The target is Protein ElaA.

Target sequence: MSSSSSHSLSLRWQCLRFEQLSTTQLYALLRLRSDVFVVEQQCAYPELDGKDVLPGVLHLLGSTDDAALAAYLRVLPPGVSYSEPSIGRVVIAAAQRGHGFAHALLREGLRVMQQHWPASAVQLGAQSHLQAFYAAHGFTPSSAVYLEDGIPHIDMLRRADAATQEPA

Starting minibinder sequence: MEEEVKKLAKEFQEYIDELLEKYKDYDFDFMLALTKEEKEKAFEMVKKLKDLKDPESLQEYMSQYLYGVFLSFLYKYKKRNR

Predicted starting complex, target first:
């Protein structure tokens, strides 16, 4: 269990379908994604890719005690991007980094995915420089490095192992 | 030529290892934590390697992880070249 000495020691998690998001929540998560993936990373690309609204897609929001959105990821059901269910758009607000929230976010995402698809592996396309982060959560490379929108990526897979699968 | 590429790839690996250690508590994306000076130093190493061999050929001189980092800096250098 990660220990935090900040005034906001843990995040409040909400996992919502698109139609369950308030307009304020939708704006906040899209602003967070845009601020980091487009502005901070200085990469112009269509960050809104049409998948946010698809049936079965889940939006995982992590908020501080004062309701500021600190962490977000998107879960795609099987068949949307990969035959396996997948995670994408993993992001931490700049002001909230350095507190272990990215690890907590991915653990919560994996827990949610275990609830929805208990026998399934989890797939993702990672920006290549993040391989060590995902490897810490049991992901291993499942492709060579490739460019997507001019950004290096690698596919990574976390295997399902019902005999030894750890709870999220 | 091959000796110089190996030397520069090793220097790049060592620098990236230094940055990863420096920012190990950042949780997530160490490239977002880098100072302007650190980004520029990494860009210079990437540029020197690219000037010696095309990026696809450089893959055999690096681990898959380091190659991914190399391409990440190469992409960002290309976008910031003004």

All structures and outcomes here are computed predictions, and none comes from an assay.

Introduced into the starting binder, Phe30Leu and Leu32Met are a predicted setback for binding. Both sit in a binder loop, where Phe30 rests on target His129 and Leu32 on target Glu40 and Gln41. The mutant cannot be placed reliably on the target, so its contacts are unknown. The starting design remains the incumbent, the best so far and the basis for the next mutant.

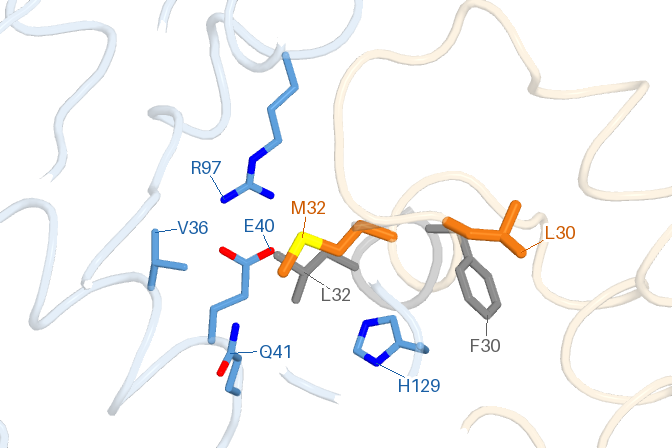
Phe30Leu and Leu32Met near target Glu40, Gln41 and His129, with old side chains in gray, new ones in orange and target residues in blue. These views use one predicted model apiece and draw its polar contacts as dashes; the text counts only contacts that most of the models share.

In the Tyr65Ser and Leu71Trp mutant, the modelled interaction with the target is weakened. In the incumbent's fourth helix, Tyr65 lies against target His129 and Gln131, and Leu71 against target Pro152. One side chain shrinks and the other grows, but without a dependable complex it is unclear which matters.

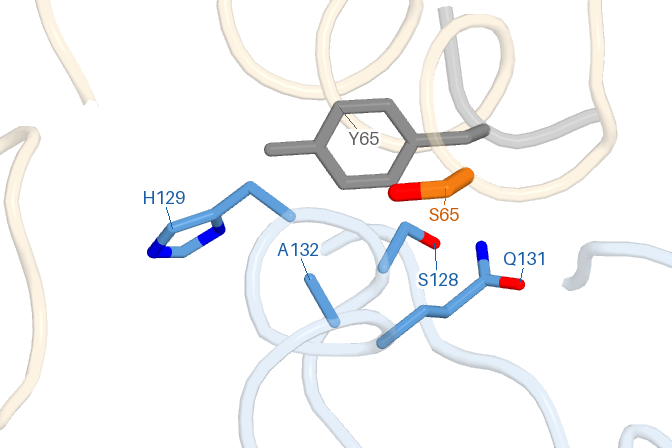
Tyr65Ser with target Ser128, His129, Gln131 and Ala132.

With Tyr26Gln and Leu71Met, the binder is expected to bind much as before, and the incumbent stays. In the binder's first helix, Tyr26 hydrogen-bonds to and packs against target Arg97, which Gln26 only grazes. Binder Met71 keeps target Pro152 and also reaches Val145. A loss at one site may offset a gain at the other, or both may matter little.

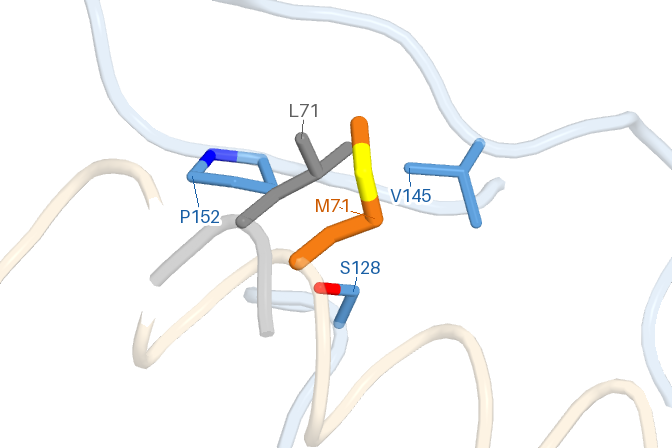
Leu71Met with target Ser128, Val145 and Pro152.

The model says Phe28Ile with Tyr65Met greatly weakens the interface. Binder Phe28 extends from the loop into a hydrophobic pocket of target Val90, Ala102, Leu130 and Phe133. Isoleucine branches close to the backbone and may fit there poorly. However, binder Tyr65 loses its ring too, and no trustworthy arrangement emerges to separate the effects.

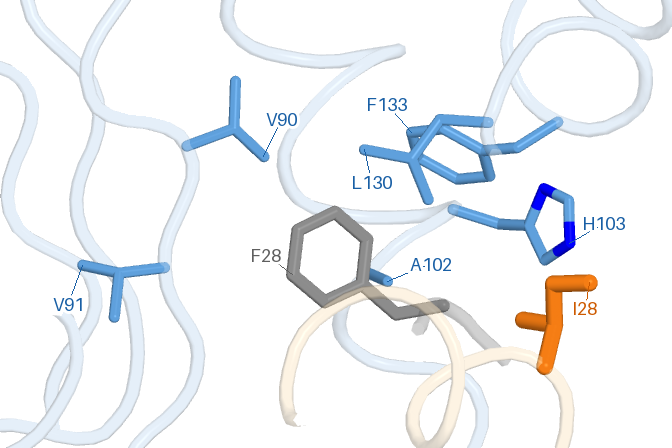
Phe28Ile among target Val90, Ala102, Leu130 and Phe133.

The sequence containing Asp27Glu, Phe28Leu, Tyr65Asp and Tyr75His is predicted to bind more tightly and becomes the incumbent. Binder Asp27 hydrogen-bonds to the backbone of target Gly100 and Phe101, whereas the longer Glu27 bonds to that of Phe101, Ala102 and His103. These begin a target helix, where exposed backbone amides typically welcome a carboxylate. Binder Leu28 keeps the same pocket partners.

In the fourth helix, Asp65 touches target Ala132 instead of His129 and Gln131, and binder His75 bonds to the backbone of target Gly150. The whole binder shifts, and its Asp29 trades a hydrogen bond to target His129 for a salt bridge with target Arg97. No single replacement can take the credit.

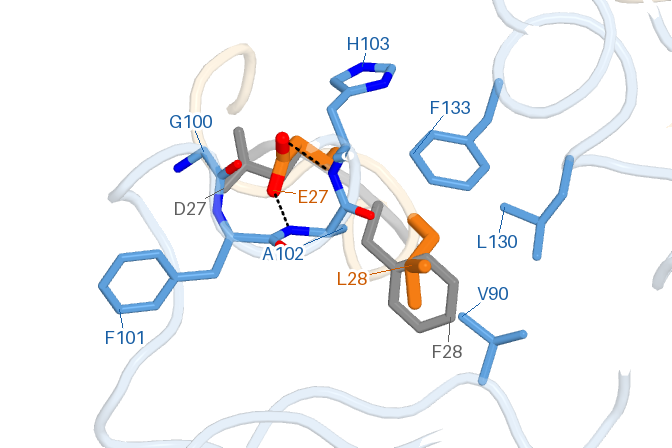
Asp27Glu and Phe28Leu with target Val90, Phe101, Ala102, His103 and Phe133.

Introduced into this incumbent, Glu27Arg and Leu32Phe set predicted binding back. Binder Arg27 still touches target His103 and Phe133 but loses the backbone hydrogen bonds, plausibly because its side chain cannot accept them. Binder Phe32 adds contact with target Gln41, while the binder's His75 loses its bond to target Gly150.

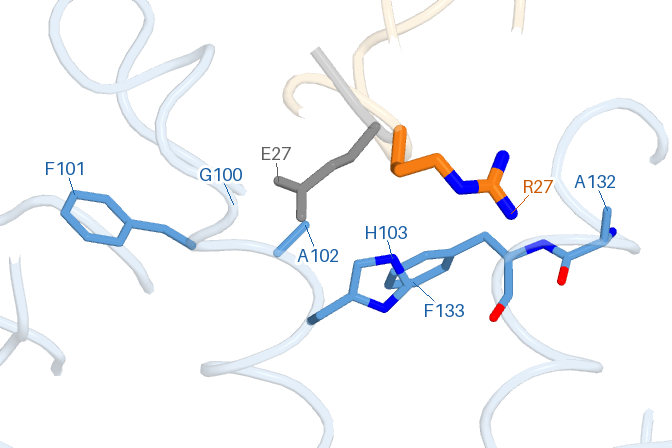
Glu27Arg with target Phe101, Ala102, His103 and Phe133.

In the Leu71Val and His75Leu mutant, the computed interaction is weaker. The binder's shorter Val71 keeps target Pro152 but no longer reaches Val145. Binder Leu75 has no polar side-chain group to bond with target Gly150 and only brushes it. The backbone of binder Gly68 also loses its bond to target Ser128, suggesting a less snugly seated fourth helix.

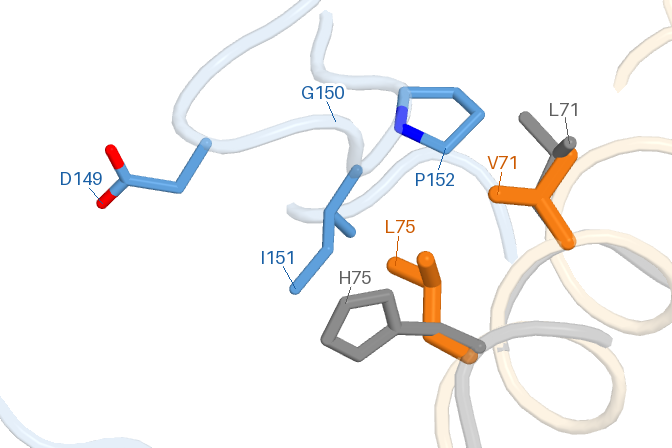
Leu71Val and His75Leu near target Gly150 and Pro152, with the old binder laid onto the new pose.

With Leu28Phe and Asp65Glu, the binder is expected to bind less avidly. Binder Phe28 keeps leucine's pocket partners and adds target Val91 and Ile92, while binder Glu65 reaches target Gln131 as well as Ala132. These broader contacts do not explain the decline.

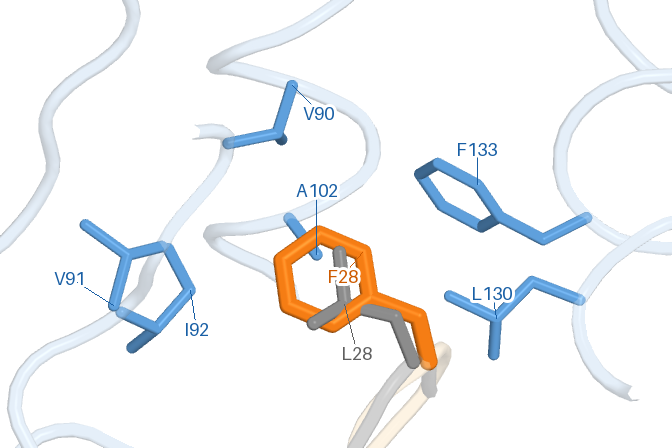
Leu28Phe among target Val90, Val91, Ile92 and Phe133.

According to the model, Asp25Phe, Tyr26Phe, Leu28Lys and Asp65Pro together weaken the interface severely. The incumbent uses these positions to touch target Gly98, Arg97, the hydrophobic pocket and Ala132, respectively, but the mutant has no reliable placement. Burying lysine's charge in the pocket is a likely cost, and proline could distort the binder's fourth helix.

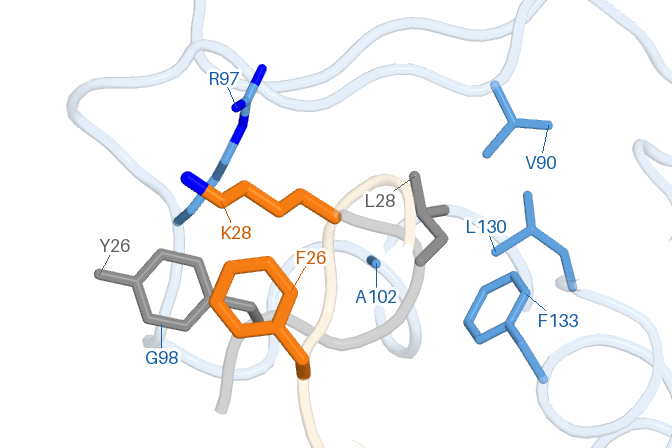
Leu28Lys and Tyr26Phe with target Val90, Arg97, Ala102 and Phe133.

The sequence containing Tyr26Val and Gln64Leu is predicted to bind more loosely. Binder Leu64 settles against target Pro141 and Ile154, which glutamine only skims, and its backbone bonds to target Gln131. However, binder Val26 gives up target Arg97. Next to it, Glu27 loses its bonds to target Phe101 and His103, and binder Leu28 leaves target Leu130. The loosened loop may outweigh the helix's gains.

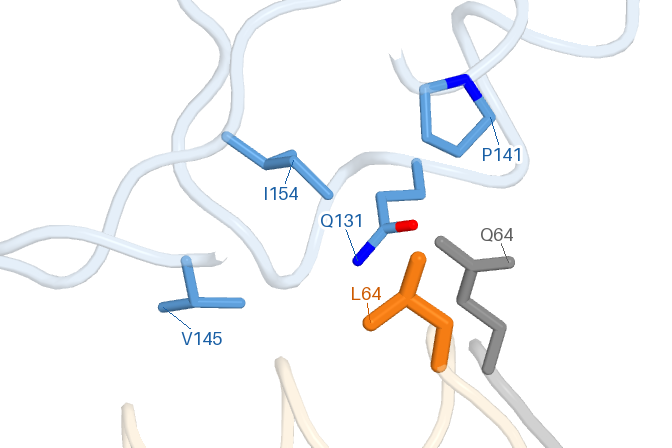
Gln64Leu with target Gln131, Pro141, Val145 and Ile154.

Introduced together, Phe30Trp and Glu60Lys are a predicted improvement for binding, and both are carried forward. The incumbent's Phe30 has no persistent partner, whereas Trp30 lies against target His129 and hydrogen-bonds to its backbone. Tryptophan's ring has an NH donor that phenylalanine lacks, which may explain the gain. Binder Lys79 also picks up a bond to the backbone of target Gln42. Position 60, in the binder's third helix, makes no lasting contact either way, though an indirect effect is possible.

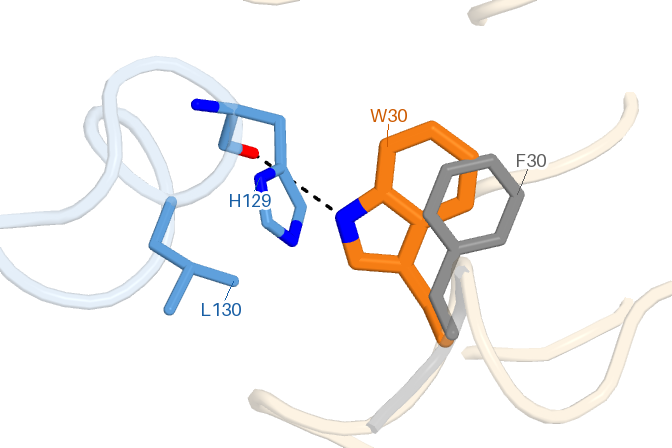
Phe30Trp with target His129 and Leu130.

In the Lys24Glu and Glu27Asp mutant, the modelled interaction is weakened. Binder position 24 does not engage the target before or after. Binder Asp27 bonds to the backbone of target Ala102 and the side chain of His103, but loses glutamate's bonds to the Phe101 and His103 backbone. Its charge is the same, so reach may be what counts here.

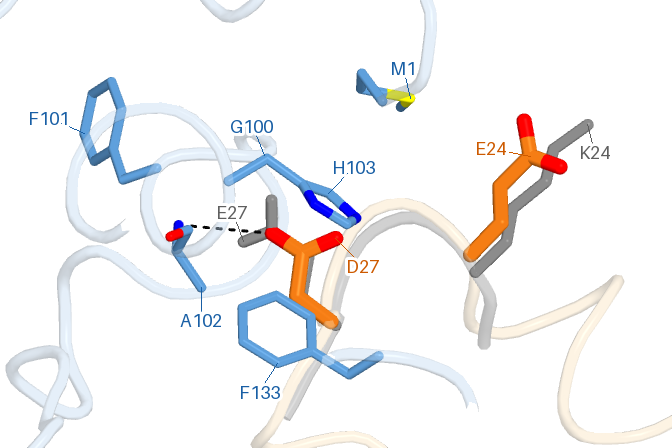
Glu27Asp and Lys24Glu with target Gly100, Phe101, Ala102 and His103.

With Leu20Tyr and Leu32Asn, the binder is expected to bind more avidly, and this mutant becomes the incumbent. In the binder's first helix, Tyr20 reaches target Ala132, where leucine has no stable contact. In its loop, Asn32 replaces leucine's packing against target Glu40 and Gln41 with a hydrogen bond to Glu40, a natural pairing of amide and carboxylate. Either could drive the gain, which comes even though binder Asp29 now sits near the like-charged target Glu40 and binder Leu28 loses target Leu130.

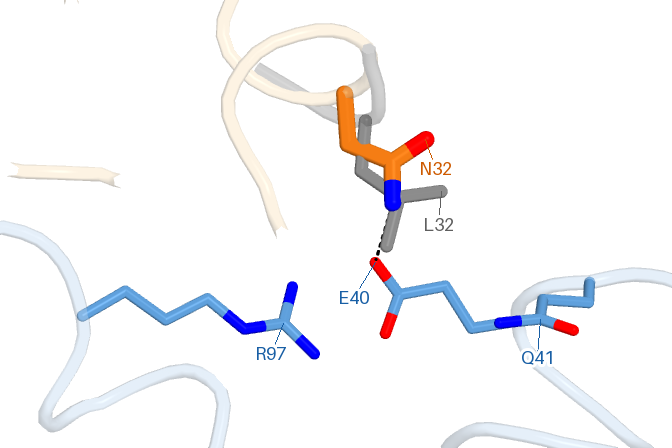
Leu32Asn with target Glu40, Gln41 and Arg97.

The model says Lys24Leu, Asp25Leu, Leu28Met and Lys79Asn weaken the interface. The new leucines change little, and binder Met28 adds target Val91 and Leu130 in the pocket. Binder Asn79, shorter than lysine, loses the bond to target Gln42. The binder's Trp30 also loses its bond to target His129, and its Tyr20 leaves target Ala132. These scattered losses may cost more than the fuller pocket returns.

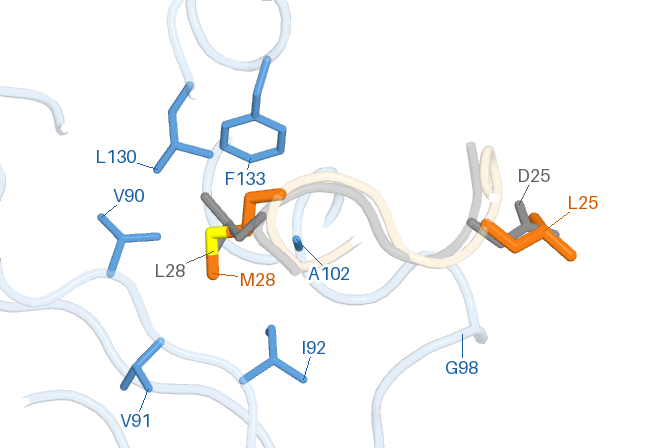
Leu28Met and Asp25Leu with target Val90, Val91, Gly98 and Leu130.

The sequence containing Leu28Phe, Asp65Tyr, Leu66Tyr and His75Tyr is predicted to bind far more loosely. Binder Phe28 again touches more of the pocket. Binder Tyr65 packs against target Gln131 and Ala132 but forfeits aspartate's bond to the Ala132 backbone. The binder's Tyr75 moves from target Pro152 to Gly150 and Ile151 and bonds to the target Gln42 backbone, while position 66 stays unengaged. Binder Asp25 and Trp30 lose their packing, so the added bulk may unseat the loop, though the contacts hardly explain so large a drop.

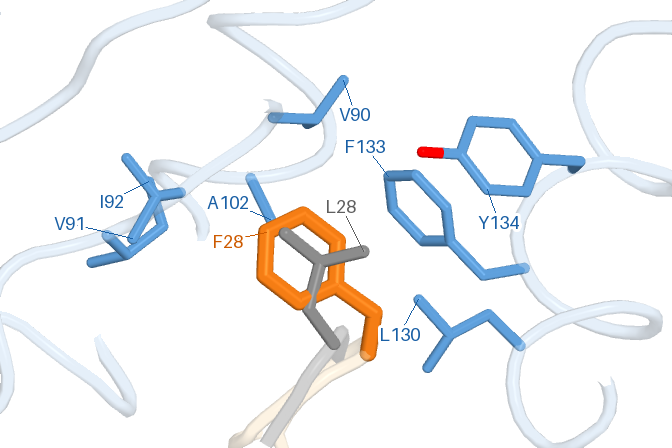
Leu28Phe with target Val90, Ile92, Leu130, Phe133 and Tyr134.

Introduced into the incumbent, Gln64Thr and Leu71Ala are a large predicted setback. Binder Thr64 adds a side-chain bond to target Gln131 but gives up Pro141 and Ile154, and binder Ala71 falls short of target Val145. Bonds from binder Asp65 and Gly68 to target Ala132 and Ser128 also disappear. The fourth helix seems to need longer side chains to cover this nonpolar surface.

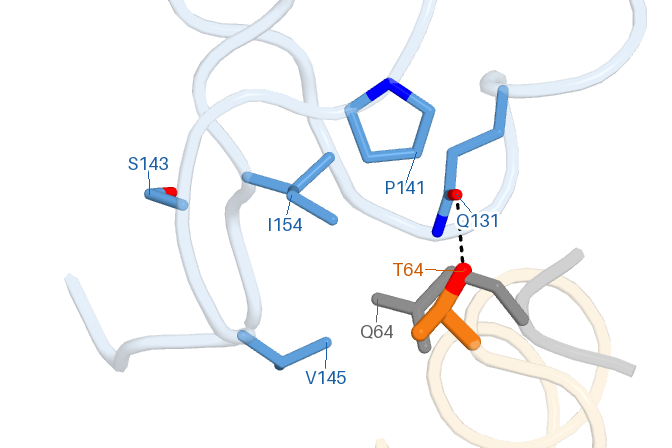
Gln64Thr with target Gln131, Pro141 and Ile154.

In the Lys50Ile and Gln59Lys mutant, the computed interaction is roughly preserved, and neither replacement is kept. These positions, in the binder's second and third helices, have no regular target partner before or after, which fits the neutral result. Elsewhere, binder Asp29 moves away from target Glu40, and binder Gln64 loses target Pro141.

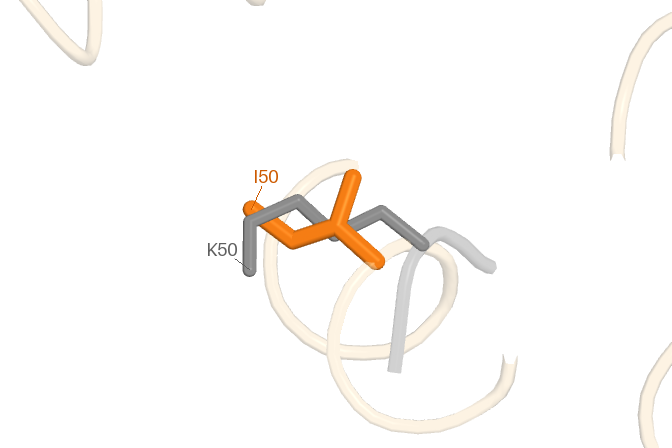
Lys50Ile, with no target residue near enough to draw.

With Tyr20Ala, Tyr26Asp, Leu71Lys and Lys79Arg, the binder is expected to bind much less avidly. Removing the tyrosines costs their contacts with target Ala132, Arg97 and Gly98. Binder Lys71 brings a charge to a nonpolar patch, losing target Val145 and scarcely meeting Pro152. Binder Arg79 does not keep the bond to target Gln42, and binder Glu27 loses its bonds to target Phe101 and His103. The damage is too widespread to assign to one replacement.

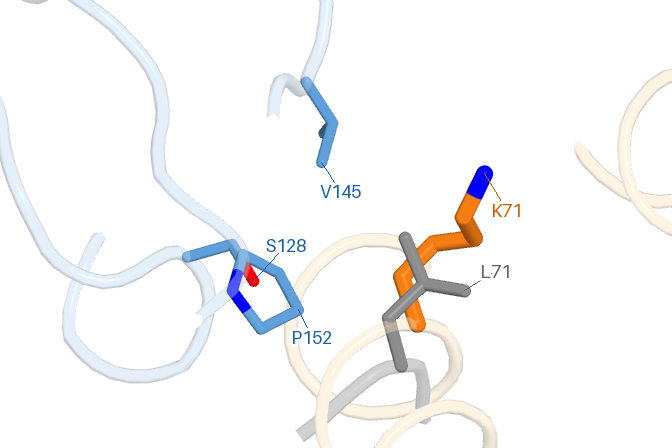
Leu71Lys with target Ser128, Val145 and Pro152.

The best design overall carries Leu20Tyr, Asp27Glu, Phe28Leu, Phe30Trp, Leu32Asn, Glu60Lys, Tyr65Asp and Tyr75His. It is predicted to bind far better than the start, with a confidently modelled interface.

Final sequence: MEEEVKKLAKEFQEYIDELYEKYKDYELDWMNALTKEEKEKAFEMVKKLKDLKDPESLQKYMSQDLYGVFLSFLHKYKKRNR

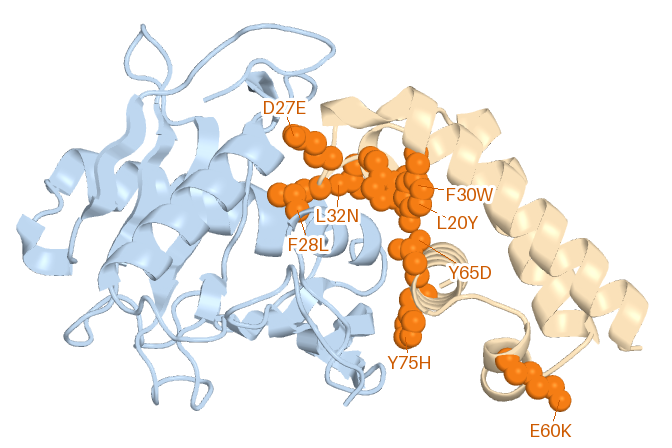
The final complex, with the target pale blue, the binder pale orange and side chains that differ from the start as orange spheres.

The predictions favor a binder that holds ElaA with both its loop and its fourth helix, although every mutant combines replacements, so individual preferences are inferred. In the loop, they favor glutamate at 27 to reach the backbone of target Phe101 to His103, and leucine at 28 for the pocket of target Val90, Ala102 and Phe133. Binder Asp29 pairs with target Arg97, while tryptophan at 30 and asparagine at 32 offer hydrogen bonds to target His129 and Glu40. Tyrosines at binder positions 20 and 26 add packing nearby.

Along the fourth helix, the favored residues are glutamine at 64 against target Pro141 and Ile154, aspartate at 65 beside target Ala132, and leucine or perhaps methionine at 71 to span target Val145 and Pro152. Binder Gly68, Val69 and Ser72 engage target Ser128 and His129, and binder His75 and Lys79 meet target Pro152 and Gln42, respectively.

The predictions disfavor positive charge at binder positions 27, 28 or 71, short side chains at 64 and 71, and a joint return to bulky aromatics at 28, 65 and 75. They also warn against gaining local packing at the expense of hydrogen bonds to the target's backbone.